Covering a protein surface made largely of loops, where oily side chains lie among charged and polar groups, means displacing water while finding new partners for the polar groups that become buried. That is the problem posed by this site on an NAD(P)-dependent short-chain dehydrogenase from Bacteroidota. All structures and binding effects described here are computed predictions, and none has been measured.

The target sequence is: MNKFEGKTIFITGGTSGIGKATAKEFLDQGAKVIFTSRKQENVEKTEKELGENAKGFVSDAGKWQDIENLTSKLTNHTDQVDVLFVNAGFAGFSPVTETTQEEWDNQFNTLAKGGFFTAQKTLPLMKEGSNIIFNASIVTDMAMDGGAVYSAAKSAVKHISKSYANELKGNKIRVNSISPGPIGTNFYNEAGLPDEQKENMKEQIKQQVPMRRFGEAKEIAKTVAFLASDDASYITGHDIQVDGGMVQL

The starting binder, a nanobody, is: QVQLVESVGGLVQPGDSLRLSCAASGPTGGFNYMAWFRQVPGKEREFVSHIAWNGNTVYADSVEGRFTISRDSAKRTVYLQMNTLAPEDTAAYYCAAVQYVYEGPWYEPEYDSWGQGTLVTVSS

Co-folded model of the target and the binder:
Amino acid sequence: MNKFEGKTIFITGGTSGIGKATAKEFLDQGAKVIFTSRKQENVEKTEKELGENAKGFVSDAGKWQDIENLTSKLTNHTDQVDVLFVNAGFAGFSPVTETTQEEWDNQFNTLAKGGFFTAQKTLPLMKEGSNIIFNASIVTDMAMDGGAVYSAAKSAVKHISKSYANELKGNKIRVNSISPGPIGTNFYNEAGLPDEQKENMKEQIKQQVPMRRFGEAKEIAKTVAFLASDDASYITGHDIQVDGGMVQL
Amino acid sequence: QVQLVESVGGLVQPGDSLRLSCAASGPTGGFNYMAWFRQVPGKEREFVSHIAWNGNTVYADSVEGRFTISRDSAKRTVYLQMNTLAPEDTAAYYCAAVQYVYEGPWYEPEYDSWGQGTLVTVSS
């Protein structure tokens, strides 16, 4: 279906995983996609893979200089953004007793600060009927060993989404977040790591998920596209868990 | 990104011990995993051991009981204590690290940093 024909989608962190799957979903539905990566080689590889309706540029959500320039870089590619997917990010782990200030800053600068200002810098190109989706995580609803800073930063993202929804309601811009659980379409094989141990680790995670499997990146992508579509016209300020039932069941 | 530097290896005799270290530097904080791999020229790189952020360790069957991985988080350094060395342990030893896990905490880690390698030769 061409639900997004004539629409321009901006995706941060669009060269792997959920971001790339989401770019592909919107392209399959007739959209033009603009995406970012931290590395030019990944931008080029992804443009080649996704085709001529996908254009990327280098931007690091954790670097203020890149965020400061975001509006001007976007204007070079488009007059408008109809959907923003705030997705750039990563996870780091440490015991609370060993967490460094540098680790704290890296997580918050990329996830919370980067997410907030990415949305702010994109708004000048967004009109009535546009929408924003933030990528949160189910860790906002659960404690997890080693995940204190990551979970705190993602919790900030979830609340940032709610605040944007509240302040943009008069502009008729919907803002929602998604909270993915375990997603794995490309489990990497480490060279030499025993295959049995890899399989045992995967099985332990699957046993924690009521649906007994990892989700696929395309399953998240389809939920993002739903939230971005007119089918979700009465949904704003919401966080949708896409986790195979892991938090609720 | 993260820079990894292995200690100098060496030439040793069968039954000897050797300790390798790998120091990490760069603008980043902690590590999800640090690991050792090894490679005999002409063969594929082989997993030796890793240590996770929570201290959990994994060893290849060929070295379990003889090698011990450990870390000093304050120095951002991982160690490989190699005991009872045999000629088949001769290889270039590489330090590797996972700093980031994309897609969240349940993804299998991907080693994103590698050292230059250091040669360990065990006489035959």
């Amino acid at each position: 279906m061409n639900k997004f024909e004539g629409k321009t989608i901006f995706i941060t962190g669009g060269t792997s995983g959920i971001g790339k799957a989401t770019a592909k979903e919107f392209l399959d539905q007739g959209a033009k996609v603009i995406f970012t990566s931290r590395k030019q080689e990944n931008v080029e590889k992804t443009e080649k893979e996704l085709g001529e309706n996908a254009k990327g540029f280098v931007s690091d959500a954790g670097k203020w200089q890149d965020i400061e320039n975001l509006t001007s870089k976007l204007t070079n590619h488009t007059d408008q953004v109809d959907v923003l997917f705030v997705n750039a990010g990563f996870a780091g782990f440490s015991p609370v007793t060993e967490t460094t200030q540098e680790e704290w800053d890296n997580q918050f600068n990329t996830l919370a600060k980067g997410g907030f200002f990415t949305a702010q810098k994109t708004l000048p190109l967004m009109k009535e009927g546009s929408n924003i989706i933030f990528n949160a995580s189910i860790v906002t609803d659960m404690a997890m060993d080693g995940g204190a800073v990551y979970s705190a930063a993602k919790s900030a993202v979830k609340h940032i989404s709610k605040s944007y929804a509240n302040e943009l309601k008069g502009n008729k811009i919907r803002v929602n977040s998604i909270s993915p659980g375990p997603i794995g379409t490309n489990f990497y094989n480490e060279a030499g790591l025993p295959d049995e141990q890899k399989e045992n680790m995967k099985e332990q995670i699957k046993q924690q998920v009521p649906m007994r499997r990892f989700g696929e990146a395309k399953e998240i992508a389809k939920t993002v596209a739903f939230l971005a579509s007119d089918d979700a016209s009465y949904i704003t300020g919401h966080d949708i868990q896409v986790d195979g039932g892991m938090v609720q069941l | 990104q993260v820079q990894l530097v292995e200690s100098v290896g060496g030439l040793v005799q069968p039954g000897d011990s050797l300790r390798l270290s790998c120091a990490a530097s760069g603008p980043t904080g902690g590590f999800n995993y640090m690991a050792w791999f090894r490679q005999v020229p002409g063969k594929e790189r082989e997993f030796v051991s890793h240590i996770a952020w929570n201290g959990n360790t994994v060893y290849a069957d060929s070295v379990e009981g003889r090698f011990t991985i450990s870390r000093d988080s304050a120095k951002r350094t991982v160690y490989l204590q190699m005991n009872t060395l045999a000629p088949e342990d001769t290889a270039a030893y590489y330090c590797a690290a996972v700093q980031y896990v994309y897609e969240g905490p349940w993804y299998e880690p991907e080693y994103d940093s590698w050292g230059q390698g250091t040669l360990v030769t065990v006489s035959s």

Residues are numbered sequentially along each chain, without an antibody numbering scheme. At the outset, the nanobody's CDR1 and CDR2 loops meet the target around Phe93, while CDR3 reaches from target Phe90 to Ile183 and beyond.

Trial 1 makes two substitutions in CDR3, P105M and P109R, and predicted binding is weaker than for the starting design. Binder Pro105 rests against target Phe93, Met144 and Tyr150, whereas Pro109 has no steady partner. The variant cannot be placed reliably, so its contacts are unknown. Removing both prolines may loosen the loop, and the substitutions are dropped.

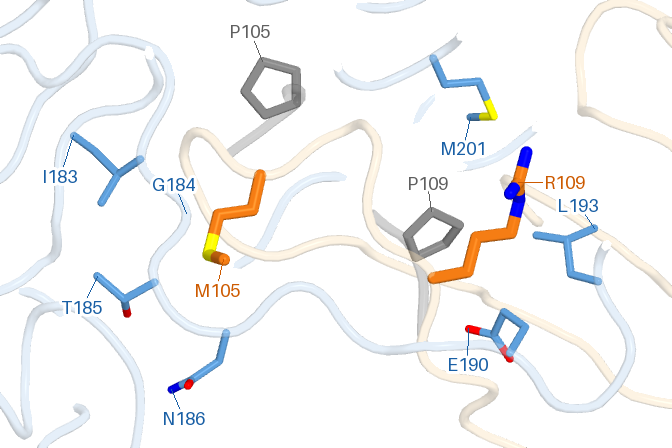
P105M and P109R near target Ile183, Thr185 and Glu190, with the variant laid onto the earlier pose; in the close-ups, old side chains are gray, new ones orange and target residues blue. These views use one predicted model apiece and draw its polar contacts as dashes; the discussion ignores those that don't recur across predictions.

Trial 2 combines G30R in CDR1 with P105A and E108A in CDR3, for a predicted gain. Binder Gly30 only grazes target Glu103, but Arg30 forms a salt bridge with target Glu98 and hydrogen bonds to its backbone. Ala105 lies against target Thr185, away from the proline's partners, and Ala108 gives up most of the glutamate's contact with target Phe187 and Tyr188.

The pose shifts too, and binder Tyr102 loses its hold on target Arg38 and Phe90. A positive charge beside acidic residues is a plausible source of the gain, though the three effects cannot be separated. This becomes the best design so far.

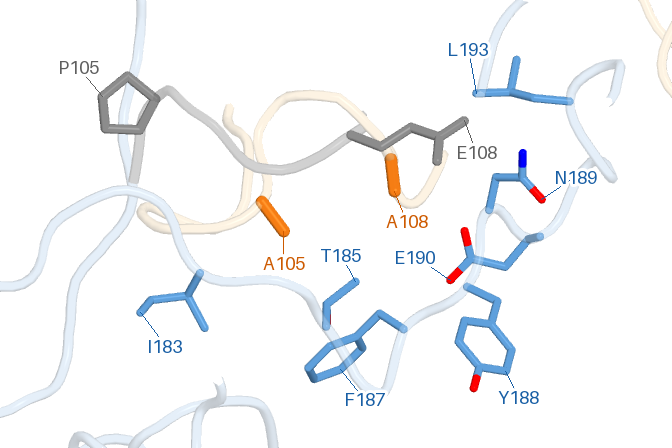
E108A and P105A beside target Thr185, Phe187 and Tyr188.

Trial 3 introduces N32R in CDR1 and V101I in CDR3, and the result is a large predicted loss. Binder Asn32 sits against target Gly92 and Phe93, hydrogen bonding to the latter's backbone. Binder Val101 touches the same phenylalanine and pairs its backbone with that of target Ala91. No dependable pose emerges, but larger side chains may crowd this close approach. Neither is kept.

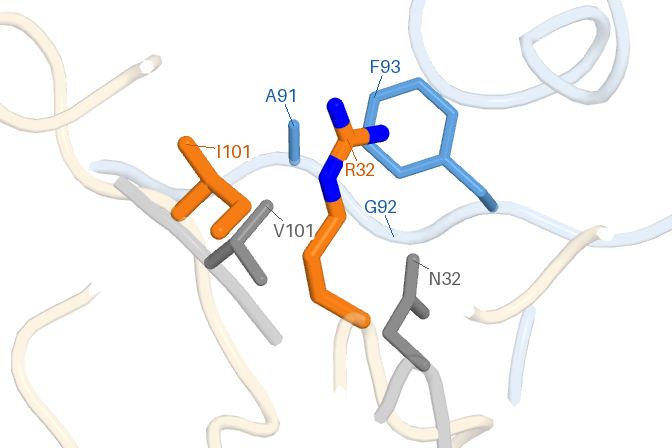
V101I and N32R at target Ala91, Gly92 and Phe93.

Trial 4 tests Y100L alone, which is predicted to impair binding. In CDR3, Tyr100 lies along target Phe90, Ala91 and Gly92 and hydrogen bonds to target Asn106. Leucine has neither the flat ring nor the hydroxyl, and instead meets target Ala91 and Phe93 in a shifted pose. Binder Arg30 loses its salt bridge and ends up near the like charge of target Arg38. The tyrosine, which appears to help position the whole binder, stays.

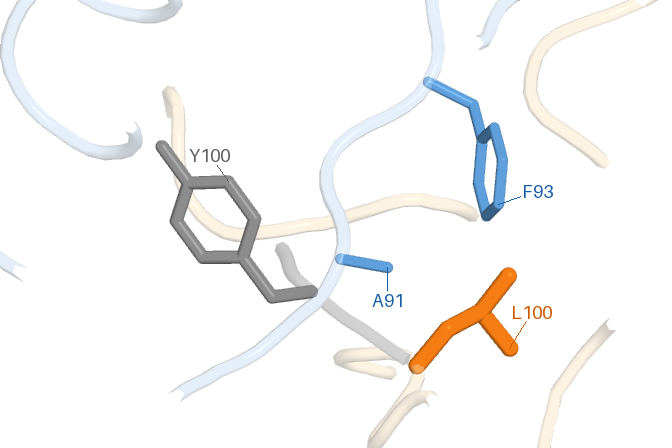
Y100L near target Ala91 and Phe93, with the old binder laid onto the new pose.

In trial 5, W53K and Y59G alter CDR2, and predicted binding is much weaker. Binder Trp53 spreads across target Phe93, Ser94, Pro95, Asp145 and Gly146, while Tyr59 scarcely reaches target Pro194. The variant's placement is uncertain. A thin, charged lysine is probably a poor replacement for the broad indole ring, although glycine may also unsettle the backbone. Both are discarded.

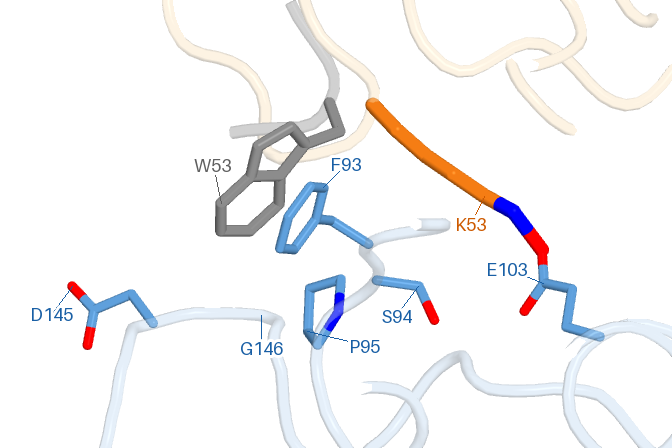
W53K beside target Phe93, Pro95 and Asp145.

Trial 6 pairs N32R with Y100A and is predicted to impair binding severely. No trustworthy pose results. The substitutions remove binder Asn32 and Tyr100, which together cover target Phe90 through Phe93 and each supply a hydrogen bond. Either could account for the loss, and neither is carried forward.

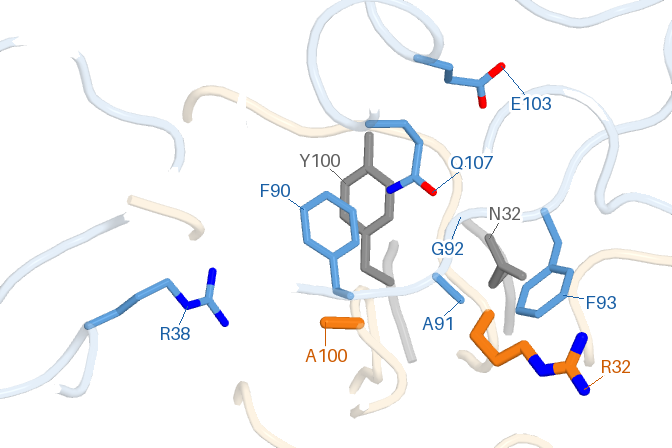
Y100A and N32R around target Phe90, Gly92 and Phe93.

Trial 7 brings together Y59L, V101R and A105S, giving a large predicted loss. Binder Tyr59 is peripheral, but Val101 lies against target Ala91 and Phe93, and Ala105 against target Thr185. A long, charged arginine seems ill suited to the valine's nonpolar niche, though three changes and no reliable structure leave this an inference. All are set aside.

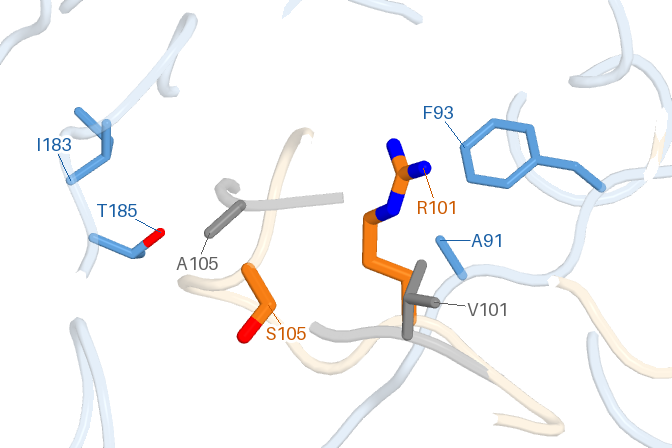
V101R and A105S near target Ala91, Phe93 and Thr185.

Trial 8 makes the single substitution Y59K, and predicted binding is essentially unchanged. Like the tyrosine, the lysine only brushes target Pro194. This tolerance suggests that the losses in trials 5 and 7 owe more to the accompanying substitutions, although glycine and leucine are not tested alone. Tyr59 is retained.

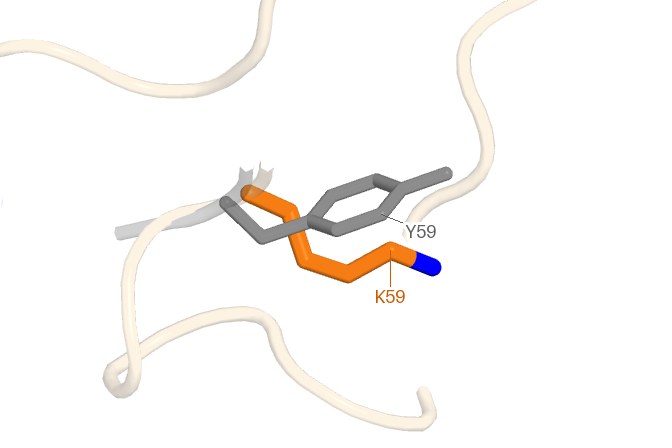
Y59K, with no target residue close enough to be drawn.

Trial 9 applies W53N, Y100F and Y107S, and predicted binding becomes far weaker. The binder loses the indole that covers target Phe93 and Pro95, the hydroxyl that reaches target Asn106, and the CDR3 ring that rests on target Met201 and Phe214. With no credible pose, the cost cannot be divided among them, and all three original residues stay.

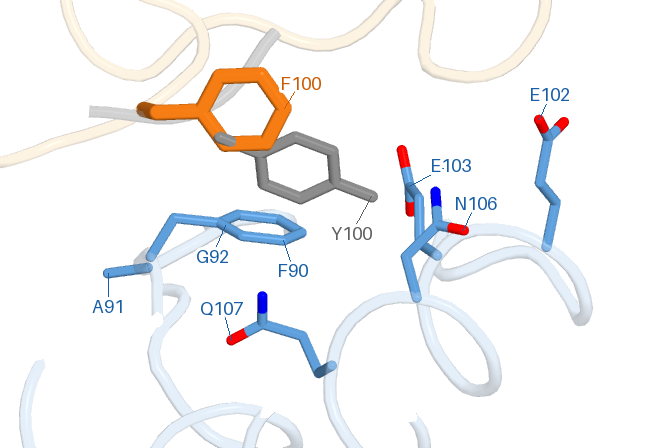
Y100F among target Phe90, Ala91 and Asn106.

Trial 10 changes CDR1 with T28P, which is predicted to improve binding. Threonine and proline alike make only glancing contact with target Glu102, so direct contacts do not explain the gain. Nearby, binder Arg30 now leans on target Ser94 and Glu103 in place of Glu98. Proline restricts its backbone and may hold the loop in a useful shape. This variant is now the best design so far.

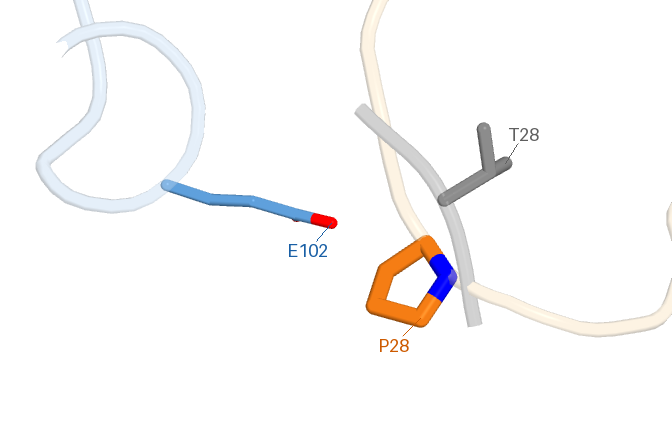
T28P next to target Glu102.

Trial 11 makes Y102S and G104Y in CDR3, and predicted binding is stronger. Position 102 has little contact before or after. Binder Gly104 offers only a backbone hydrogen bond to target Ile183. Tyr104 keeps that bond and fits its ring among target Ile18, Ser137, Pro180 and Ile183, with hydrogen bonds to Asn135, Lys154 and the backbone of Ala136.

Filling a pocket while satisfying its polar groups is the likely benefit, though Ser102 may contribute. Both substitutions enter the best design so far.

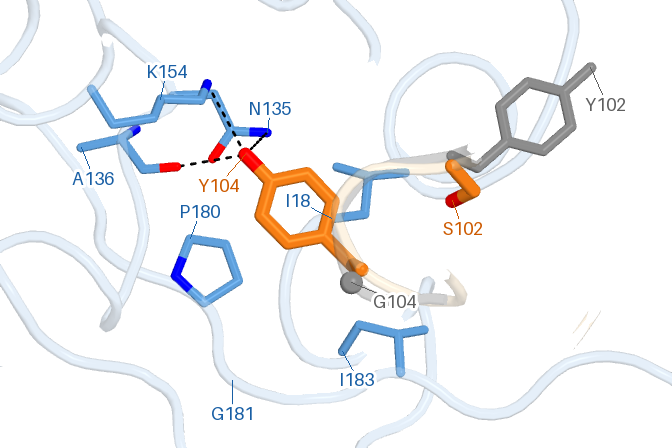
G104Y and Y102S, shown with target Ile18, Asn135, Lys154 and Ile183.

With V58P in CDR2 and Y107W in CDR3, trial 12 yields a predicted loss. Position 58 trades contact with target Gln197 for Leu193. Binder Trp107 still rests on target Met201, Ile205 and Phe214, but lacks the tyrosine's hydrogen bond to the backbone of target Ile183. Binder Arg30 also loses its bond to the target Glu98 backbone. The missing bonds or strain from proline could be responsible, and the pair is dropped.

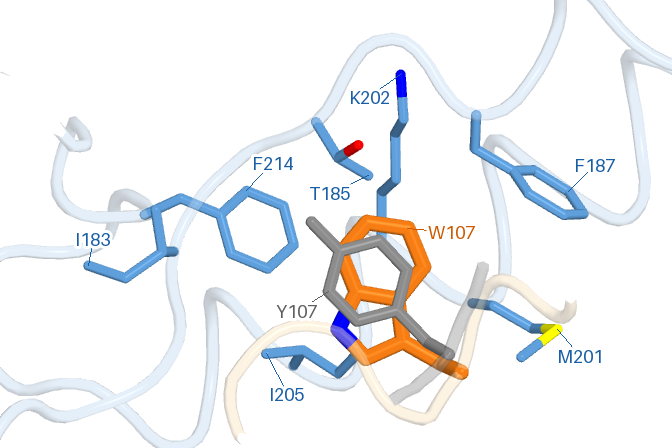
Y107W against target Ile183, Met201, Ile205 and Phe214.

Trial 13 substitutes Y100I and Y104H, which together are predicted to impair binding. Binder Ile100 retains contact only with target Phe90, losing the hydrogen bond to Asn106. His104 keeps much of the pocket contact and the backbone bond to target Ile183, but no longer bonds to Asn135, Lys154 or Ala136. Both shorter side chains seem to fall short of their polar partners, and the tyrosines remain.

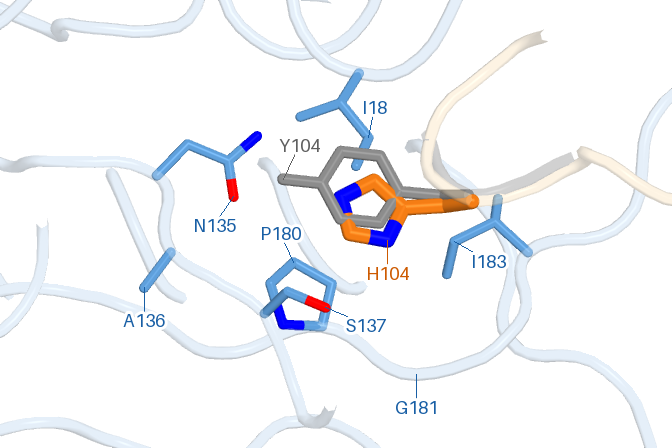
Y104H among target Ile18, Asn135, Pro180 and Ile183.

Trial 14 tests Y59N, with no appreciable change in predicted binding. Binder Tyr59 hardly touches target Gln197, whereas Asn59 hydrogen bonds to it through its own backbone. At the edge of an interface, such a bond may simply replace one with water. The substitution is not adopted.

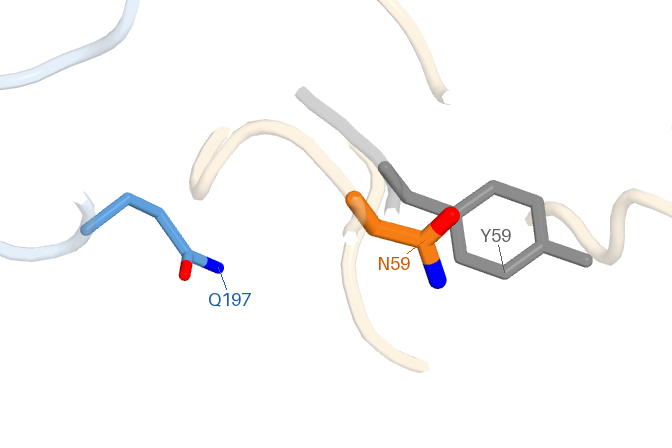
Y59N beside target Gln197.

The best design overall comes from trial 11 and carries T28P, G30R, Y102S, G104Y, P105A and E108A. Its predicted binding is far stronger than that of the starting design, and its interface is modelled with confidence.

Its sequence is: QVQLVESVGGLVQPGDSLRLSCAASGPPGRFNYMAWFRQVPGKEREFVSHIAWNGNTVYADSVEGRFTISRDSAKRTVYLQMNTLAPEDTAAYYCAAVQYVSEYAWYAPEYDSWGQGTLVTVSS

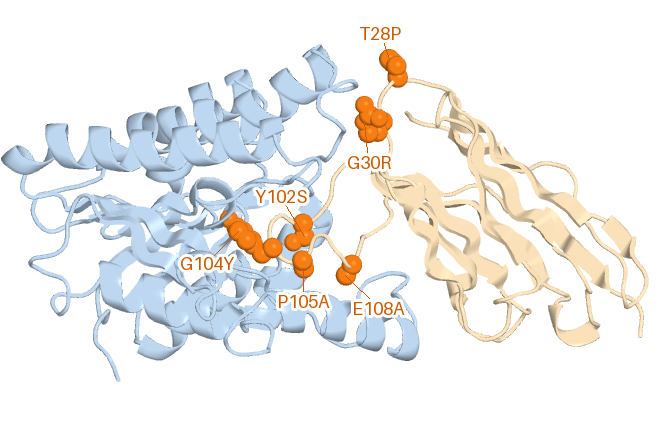
The whole final complex, with the target pale blue, the binder pale orange and side chains that differ from the start as orange spheres.

Against this target, the predictions favor aromatic side chains whose polar groups find partners: binder Tyr100 reaching target Asn106, Tyr104 filling the pocket beside target Asn135 and Lys154, and Tyr107 bonding to the target Ile183 backbone. Around target Phe93, they favor the broad ring of Trp53 with compact Asn32 and Val101. The favored design also places Pro28 in CDR1 and positive Arg30 between target Glu98 and Glu103, while the binder's own Glu103 pairs with target Lys154. Position 59 accepts lysine or asparagine without predicted benefit.

The predictions argue against leucine at position 100 and, with less certainty because the changes come in combinations, against replacing the other anchoring rings or putting larger or charged side chains at positions 32 and 101.